Side-chain changes in a nanobody against a Vibrio iron-binding protein

The nanobody covers a surface built from three helical stretches and their adjoining loops on the iron-binding protein of a Vibrio ferric iron ABC transporter. Nothing here rests on binding measurements, and every structure and outcome is a prediction.

Target sequence: MCFNEAVAKQLDLPKPTSWEDLTNPVYQGHIAMPNPASSGTGYMQVSAWLQNMGEDKGWDYMADLHKNIAHYTHSGSKPCVQAGMGEVAIGISMASRGAKLKTQGAPLAVITPEGIGWESEAVG

Starting nanobody: EVQLVESGGGLVQAGGSLGLSCSASGLTVTINTMGWYRQAPGKQREFVARIIPDGSTKYADTVKGRFTISRDNAKNTVYLQMNSLKPEDTAVYYCSSADSDDNFYWGQGTLVTVSS

Computed backbone of the complex, before any changes:
């Protein structure tokens, strides 16, 4: 995930350290995510949560996360870009997206909570 | 080809005002999110302000109430009006935008120095 530290400081948002942290109500309206129905990145993120948490907990997690989502994007590329531009504090995407934007100077922390297979997409 | 060119930087005394401009080419300032970031010596770039296509604005707490972001579609230009300047506002100010291909564009920057 991409975390804009400057915007988060303005909103008094803590830096998340796990996927479960994103269900805290403090993040309500501050997260963008790729739509799983229209985005391969979004579908893969859902699959990773289900694989790592198990189906029951994974679906419960996503139901709680949904309460905090400002909007779902059509493409998997938009959430980190929107975080870099300050439209949201947090963009859920591939770590390679955040790393690219950080290399281009965007004030993003790239947070990769454990057990997510995002690195395989960066190999291409 | 996207280009963002900042102007209006300079030396100003604390408490003073300065207006920055960002001329854009290769993109339209009213259909893309436009922003200002700044970078003080030895620090990472930090968020200052942004304006989204619907005209909504957001500011960093450290500048809220002192700075105003605006745009002029006819000139394809984004502005940052800076009032009540402080020495901690000293930085290179960068105009920013992003396209649909996940490219984050920066201008070359304009230096603002606020003397005490």
């Amino acid at each position: 995930m991409c975390f804009n530290e400057a915007v988060a400081k303005q909103l008094d948002l803590p830096k998340p350290t796990s996927w479960e942290d994103l269900t805290n109500p403090v993040y309500q309206g501050h997260i963008a995510m790729p739509n799983p129905a229209s985005s391969g990145t979004g579908y893969m993120q859902v699959s990773a949560w289900l694989q790592n948490m198990g189906e029951d907990k994974g679906w419960d997690y996503m139901a709680d996360l949904h309460k905090n989502i400002a909007h779902y994007t059509h493409s998997g590329s938009k959430p980190c870009v929107q975080a870099g531009m300050g439209e949201v504090a947090i963009g859920i995407s591939m770590a390679s997206r955040g790393a690219k934007l950080k290399t281009q100077g965007a004030p993003l922390a790239v947070i990769t909570p454990e057990g997510i297979g995002w690195e395989s997409e960066a190999v291409g | 080809e996207v280009q963002l060119v900042e102007s209006g930087g300079g030396l100003v005394q604390a408490g003073g005002s300065l207006g920055l401009s960002c001329s854009a080419s290769g993109l339209t300032v009213t259909i893309n999110t436009m922003g200002w970031y700044r970078q003080a010596p030895g620090k990472q770039r930090e968020f200052v302000a942004r304006i989204i296509p619907d005209g909504s604005t957001k500011y960093a707490d450290t500048v809220k109430g002192r700075f105003t972001i605006s745009r002029d579609n006819a000139k394809n230009t984004v502005y940052l009006q800076m009032n009540s300047l402080k020495p901690e506002d000293t930085a290179v100010y960068y105009c920013s935008s992003a396209d649909s291909d996940d490219n984050f564009y920066w201008g070359q920057g304009t230096l603002v120095t606020v003397s005490s």

Numbering is sequential along each chain, not by an antibody scheme. At the start, the binder's CDR3 lies across target S77, V81, G84, M85 and the stretch from K100 to A106. CDR1 and CDR2 meet target M85, G86 and E87, while the framework reaches target N4, V7, Q10 and P107. All mutations are in the binder, and each step is made on, and compared with, the best design so far.

Step 1 makes F104M in CDR3, and predicted affinity is about the same. Like the phenylalanine, the flexible, nonpolar methionine rests against target G84, M85, L101 and A106, with a backbone hydrogen bond to target Q104. An aromatic ring therefore seems dispensable. Binder D102 gains a salt bridge to target K78, but the starting design stays in place.

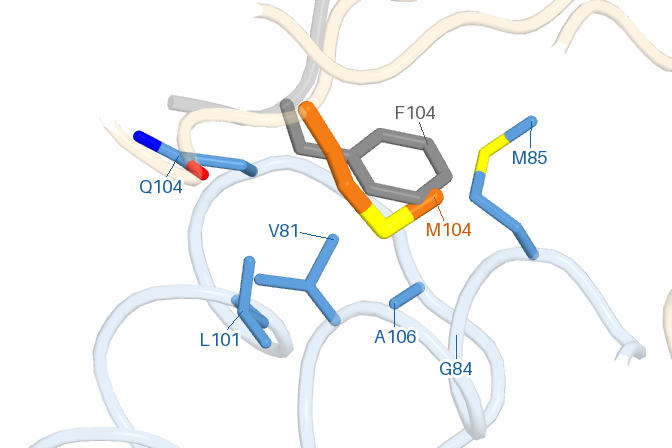
F104M near target V81, G84, M85, L101 and A106, with the old side chain gray, the new one orange and target residues blue. These views use one predicted model apiece and draw its polar contacts as dashes; the text goes by what most predictions agree on, which may be fewer bonds.

Step 2 combines G35E in CDR1 with F104Y, and the nanobody is far less likely to bind, by the model. The variant has no reliable placement on the target. Binder G35 only grazed target M85, and F104 occupied a largely nonpolar patch. A charge at the former or a hydroxyl at the latter may be hard to bury, but their effects cannot be separated.

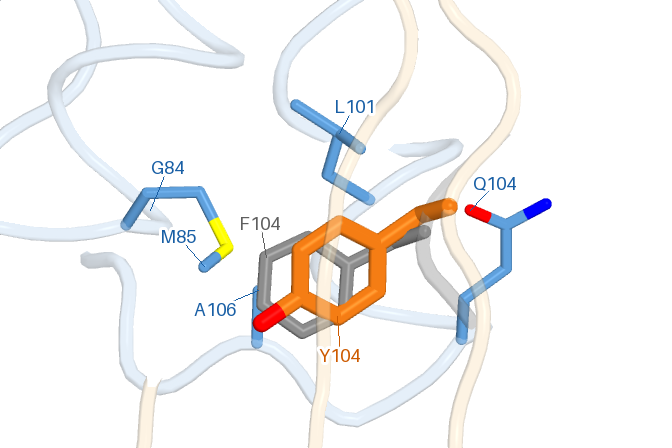
F104Y near target G84, M85, L101 and A106, with the variant laid onto the earlier design's pose.

In step 3, S96G in CDR3 is expected to reduce affinity. The serine lay against target M85, and with glycine the complex cannot be modelled with confidence. Losing the side chain may remove support for M85 and loosen the base of the loop.

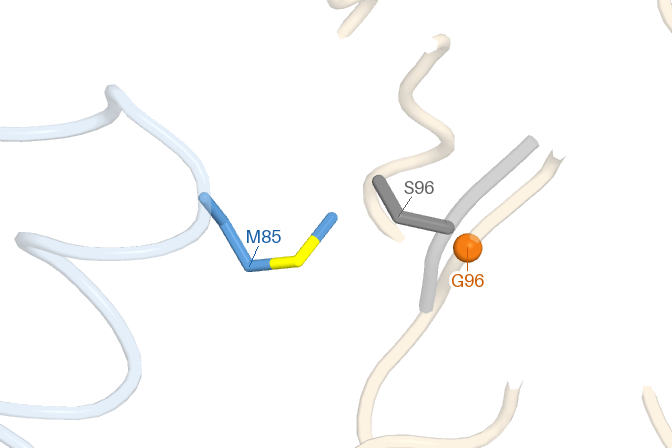
S96G beside target M85.

Step 4 introduces T33P in CDR1, and predicted affinity is higher. Proline keeps the threonine's contact with target M85 but gives up its packing and hydrogen bond with target E87. Binder E46 gains a hydrogen bond to target Q10. The rigid ring may steady CDR1 enough to outweigh the loss. This becomes the best design so far.

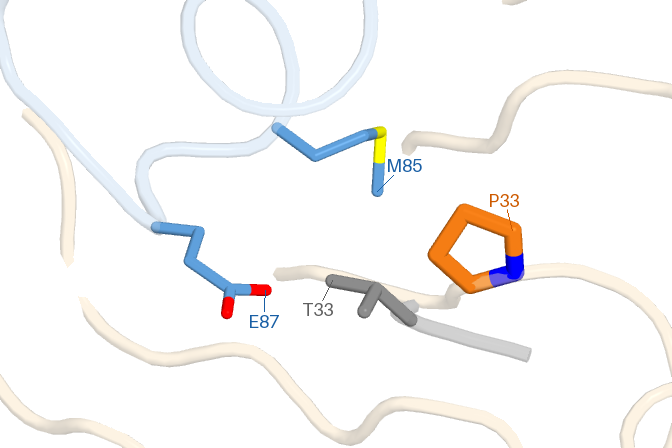
T33P beside target M85 and E87.

Step 5 pairs K58V in CDR2 with D101E in CDR3, which together are expected to reduce affinity. Binder K58 lightly touched target G86 and E87, whereas valine makes no lasting contact. Binder E101 retains the backbone hydrogen bond to target K100. Removing a positive charge near E87 is a plausible cost, though neither mutation is tested alone.

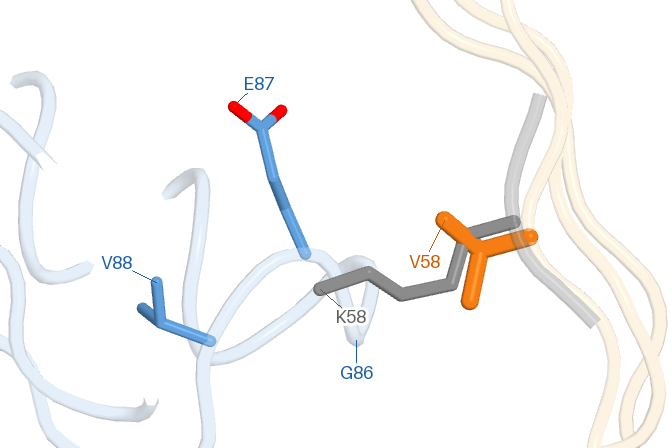
K58V near target G86, E87 and V88.

With S97R and D102N, both in CDR3, step 6 gives lower predicted affinity. Binder position 97 merely brushes target M85 before and after. Binder D102 had a hydrogen bond to target S77 and a salt bridge to target K78. The neutral asparagine has neither, instead touching target V81 and L101 and bonding through its backbone to target K100. The lost charge pair may contribute.

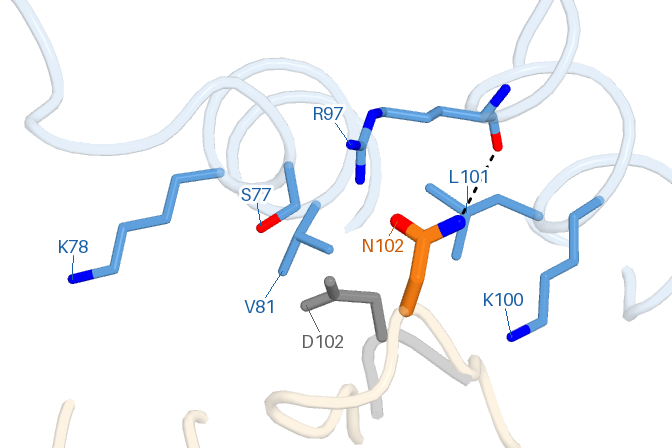
D102N among target S77, K78, V81, K100 and L101.

Step 7 makes P53I in CDR2 together with F104M, and the design is more likely to bind, by the model. Position 53 has no persistent target contact with either residue. Binder M104 keeps target G84 and M85, exchanging G105 and A106 for L101. Binder R45 gains a hydrogen bond to the backbone of target G105, while binder W106 moves its bond from there to the backbone of target Q104. F104M alone was neutral in the starting design, so an indirect effect of P53I or of the combination is possible. Both are carried forward.

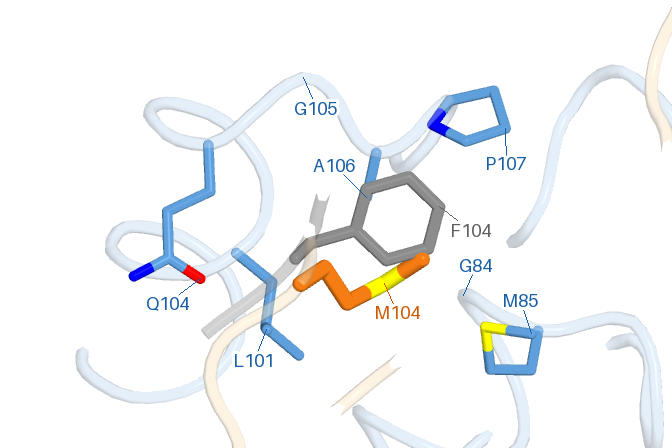
F104M near target G84, M85, L101, G105 and A106.

In step 8, G35S leaves predicted affinity essentially unchanged. Where glycine scarcely reached target M85, serine packs against it and hydrogen-bonds to its backbone. Binder R50 gains a salt bridge to target E87, but binder S96 loses its M85 contact. The gains and loss may offset each other, and G35 is retained.

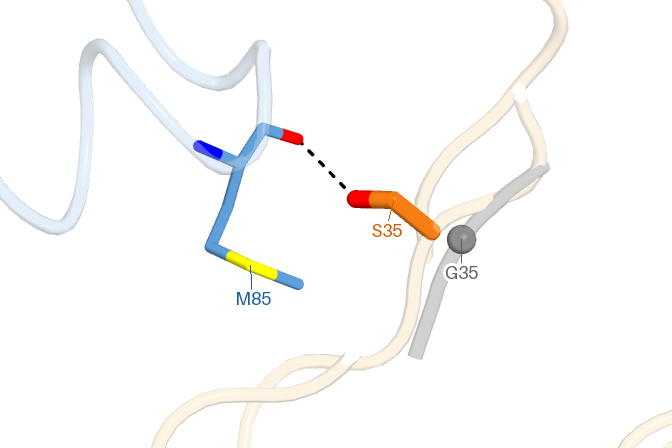
G35S beside target M85.

Step 9 brings R50L in CDR2 and S97L in CDR3, a pair expected to enhance affinity. The arginine lay against target E87, and leucine covers both G86 and E87. Binder L97, like the serine, hardly touches target M85. In the framework, Y37 now packs against target M85 and R45 against target P107. A shorter, uncharged residue at 50 may let the surfaces settle together, although the credit cannot be divided. This is now the best design so far.

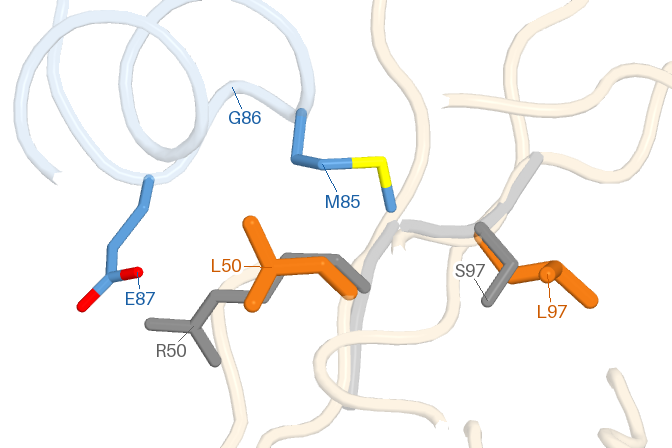
R50L and S97L near target M85, G86 and E87.

Step 10 tries L50A, with little change in predicted affinity. Alanine gives up the leucine's packing on target G86 and E87 and only skims M85. Binder I52 picks up E87, while binder Y37 loses M85 and K58 loses its bond to the G86 backbone. Leucine's bulk appears unnecessary, but L50 stays.

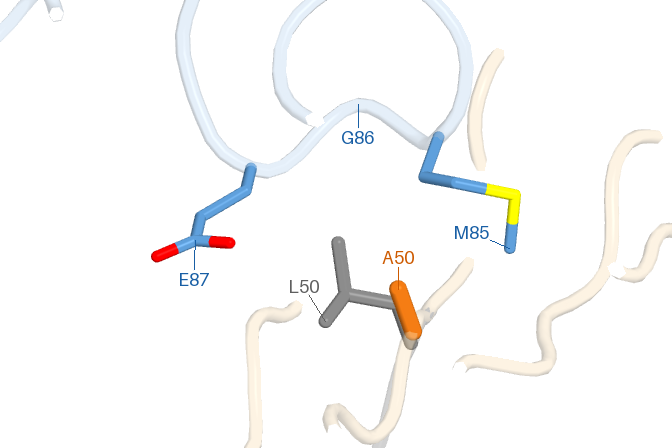
L50A near target M85, G86 and E87.

For S100K in CDR3, step 11, predicted affinity is higher. Both serine and lysine make only glancing contact with target K78, so direct contacts do not explain the result. Elsewhere, binder L50 gains target M85 and binder M104 gains target V81, while binder P33 loses its packing on M85. The loop may be seated a little differently. The mutation joins the best design so far.

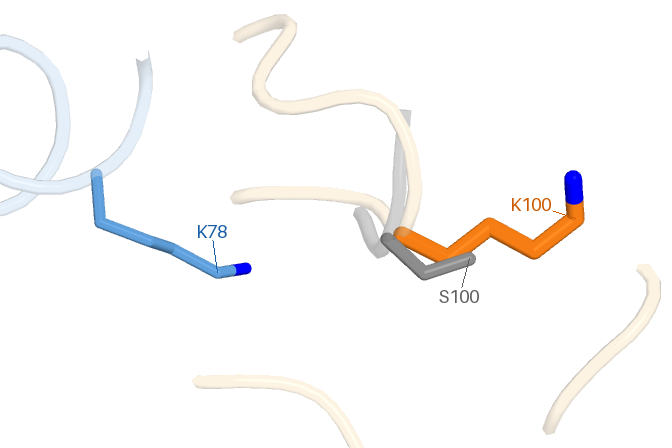
S100K near target K78.

Step 12 combines P33D and K58Q, and the nanobody is less likely to bind, by the model. Aspartate packs against target M85 more than proline did, but brings a negative charge close to target E87. Glutamine keeps the lysine's packing and backbone bond with E87, yet loses the bond to the target G86 backbone. Binder N103 also loses its bond to target K100. Both mutations make the binder more negative near E87, which may outweigh new contacts by binder D102 and W106.

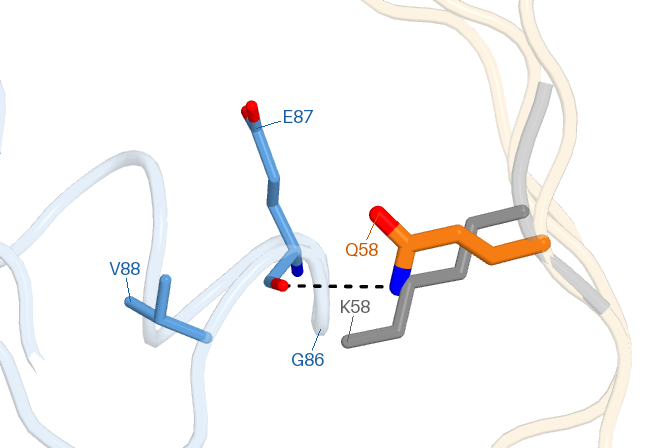
K58Q near target G86, E87 and V88.

In step 13, L97V with D102E is expected to reduce affinity. Binder position 97 stays at the fringe of target M85. Glutamate preserves the aspartate's contacts with target S77 and V81 but loses the packing and salt bridge with target K78, and binder M104 comes away from V81. Together with step 6, this suggests that length matters at 102 as well as charge, though both steps also alter position 97.

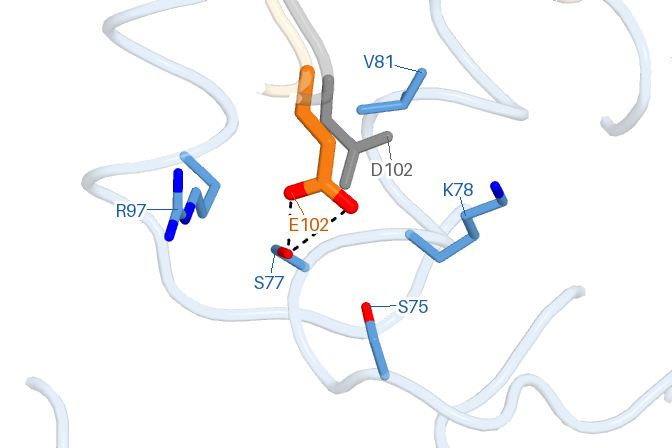
D102E among target S75, S77, K78 and V81.

Step 14 makes G35P and L50I, and predicted affinity is much lower. Proline presses on target M85, which glycine barely reached, and isoleucine adds target G86 to the leucine's M85 and E87 contacts. However, binder K58 loses its G86 backbone bond and its packing on E87. Proline may distort the binder's strand, or the branched isoleucine may crowd the target loop.

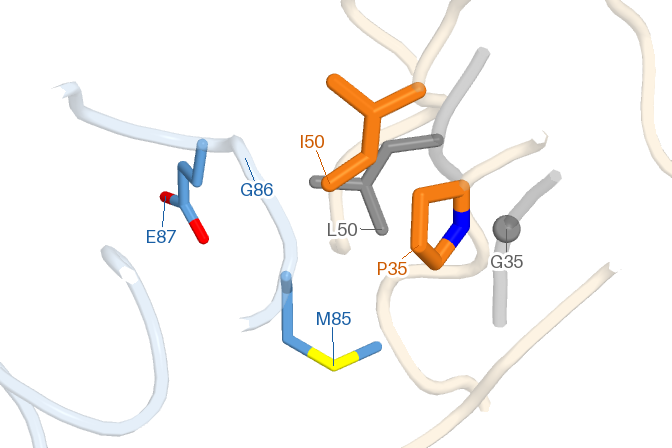
L50I and G35P beside target M85, G86 and E87.

With M104W in step 15, binding is less likely, by the model. Tryptophan loses target V81 but keeps the methionine's other partners and spreads onto target Q104, G105 and P107. Meanwhile, binder Y37 loses target M85, and binder R45 loses G105 and P107. The large ring seems to gain its contacts at the framework's expense.

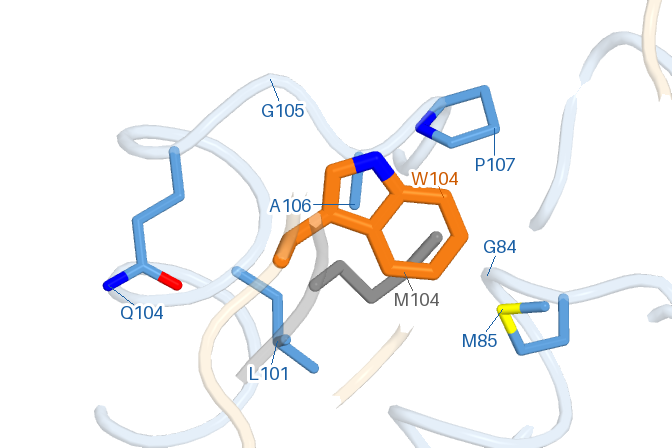
M104W among target G84, M85, L101, Q104, G105 and P107.

Step 16 introduces M34R in CDR1, which is expected to leave affinity about where it was. Either residue has only marginal contact with target M85, so the side chain probably points away from the interface. M34 is kept.

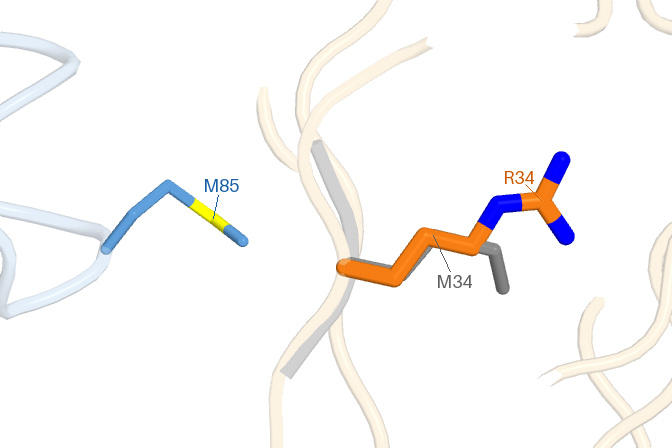
M34R near target M85.

Step 17 pairs L50D with M104Q, and the expected reduction in affinity is large. No dependable complex emerges. Binder L50 had covered target M85 and E87, and binder M104 had filled the patch around target V81, M85, L101 and A106. An acid next to E87 and a polar amide in that patch are both plausible liabilities.

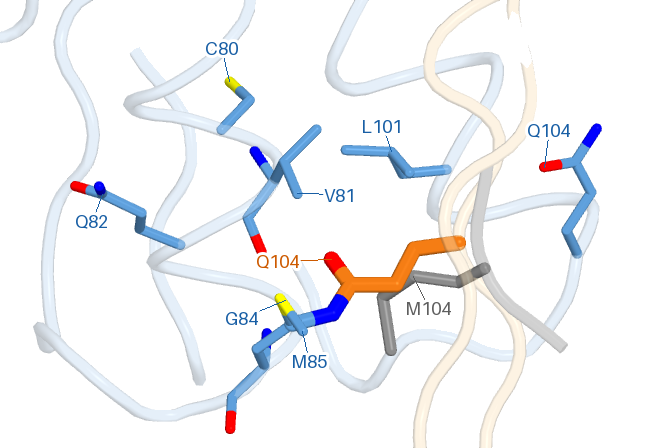
M104Q near target V81, G84, M85 and L101.

In step 18, S96I makes the design about equally likely to bind, by the model. Isoleucine contacts target M85 as serine did, while binder Y37, R45 and M104 lose packing on target M85, P107 and V81, respectively. Given step 3, this position seems to need a side chain but to gain nothing from extra bulk. S96 remains.

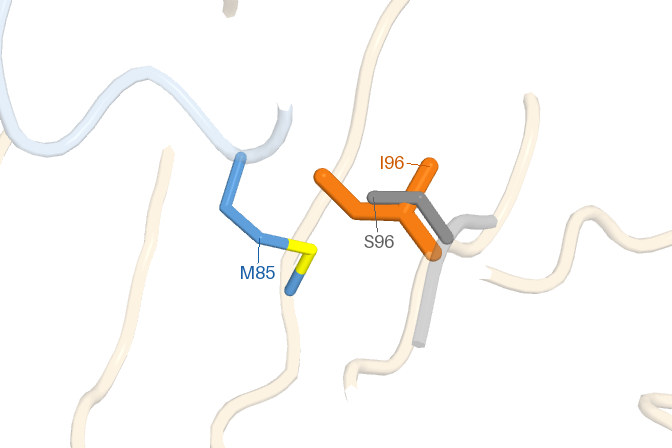
S96I beside target M85.

Step 19 makes K58F and N103Q, and predicted affinity is far lower. The nanobody shifts on the target. Phenylalanine lies against target V7 and Q10, abandoning the lysine's bonds to the G86 and E87 backbone. Binder Q103 lacks the asparagine's hydrogen bonds to target K100 and Q104, and binder Y37 loses its bonds to target N4 and G84. Either mutation could have released a polar anchor.

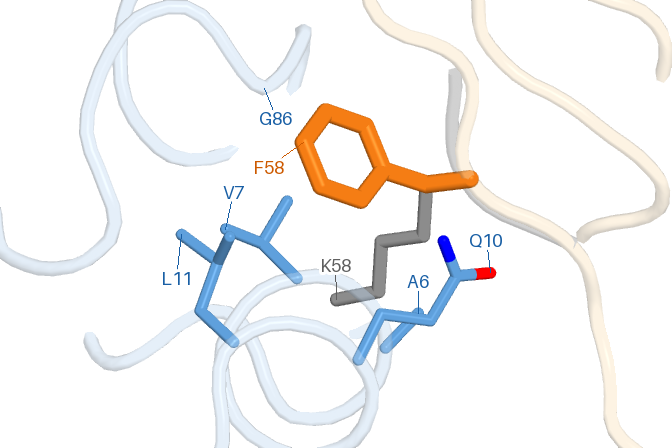
K58F near target V7, Q10 and G86, with the old binder laid onto the new pose.

The best design overall comes from step 11 and carries T33P, R50L, P53I, S97L, S100K and F104M. Its interface is modelled with confidence, and its predicted affinity is far higher than that of the starting nanobody.

Final nanobody: EVQLVESGGGLVQAGGSLGLSCSASGLTVTINPMGWYRQAPGKQREFVALIIIDGSTKYADTVKGRFTISRDNAKNTVYLQMNSLKPEDTAVYYCSLADKDDNMYWGQGTLVTVSS

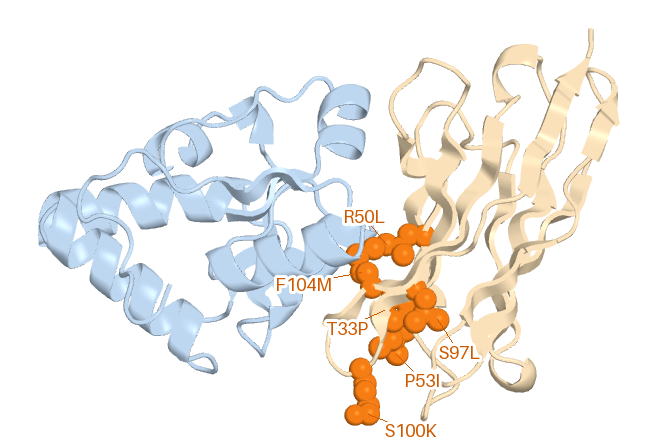
The whole final complex, with the target pale blue, the binder pale orange and side chains that differ from the start as orange spheres.

On this target, the predictions favor close but uncrowded packing around M85. Binder position 104 suits methionine or phenylalanine against the patch formed by target G84, M85, L101 and A106. Position 50 suits leucine or alanine, 96 serine or isoleucine, and 35 glycine or serine. Proline is favored at 33 and lysine at 100, probably for indirect reasons.

Around this center, the favored polar residues are binder K58 at the target G86 and E87 backbone, D102 at target S77 and K78, and N103 at target K100 and Q104. The evidence for these comes from paired mutations and is less certain. Framework residues Y37, R45, E46, F47 and W106 complete the interface at target N4, V7, Q10 and the G105 to P107 loop.

The predictions argue against glycine at binder position 96 and tryptophan at 104. More tentatively, they disfavor acids near target E87, polar groups at binder position 104, and glutamate or proline at 35. Added contact is not favored when it displaces the neighbors that already hold the interface together.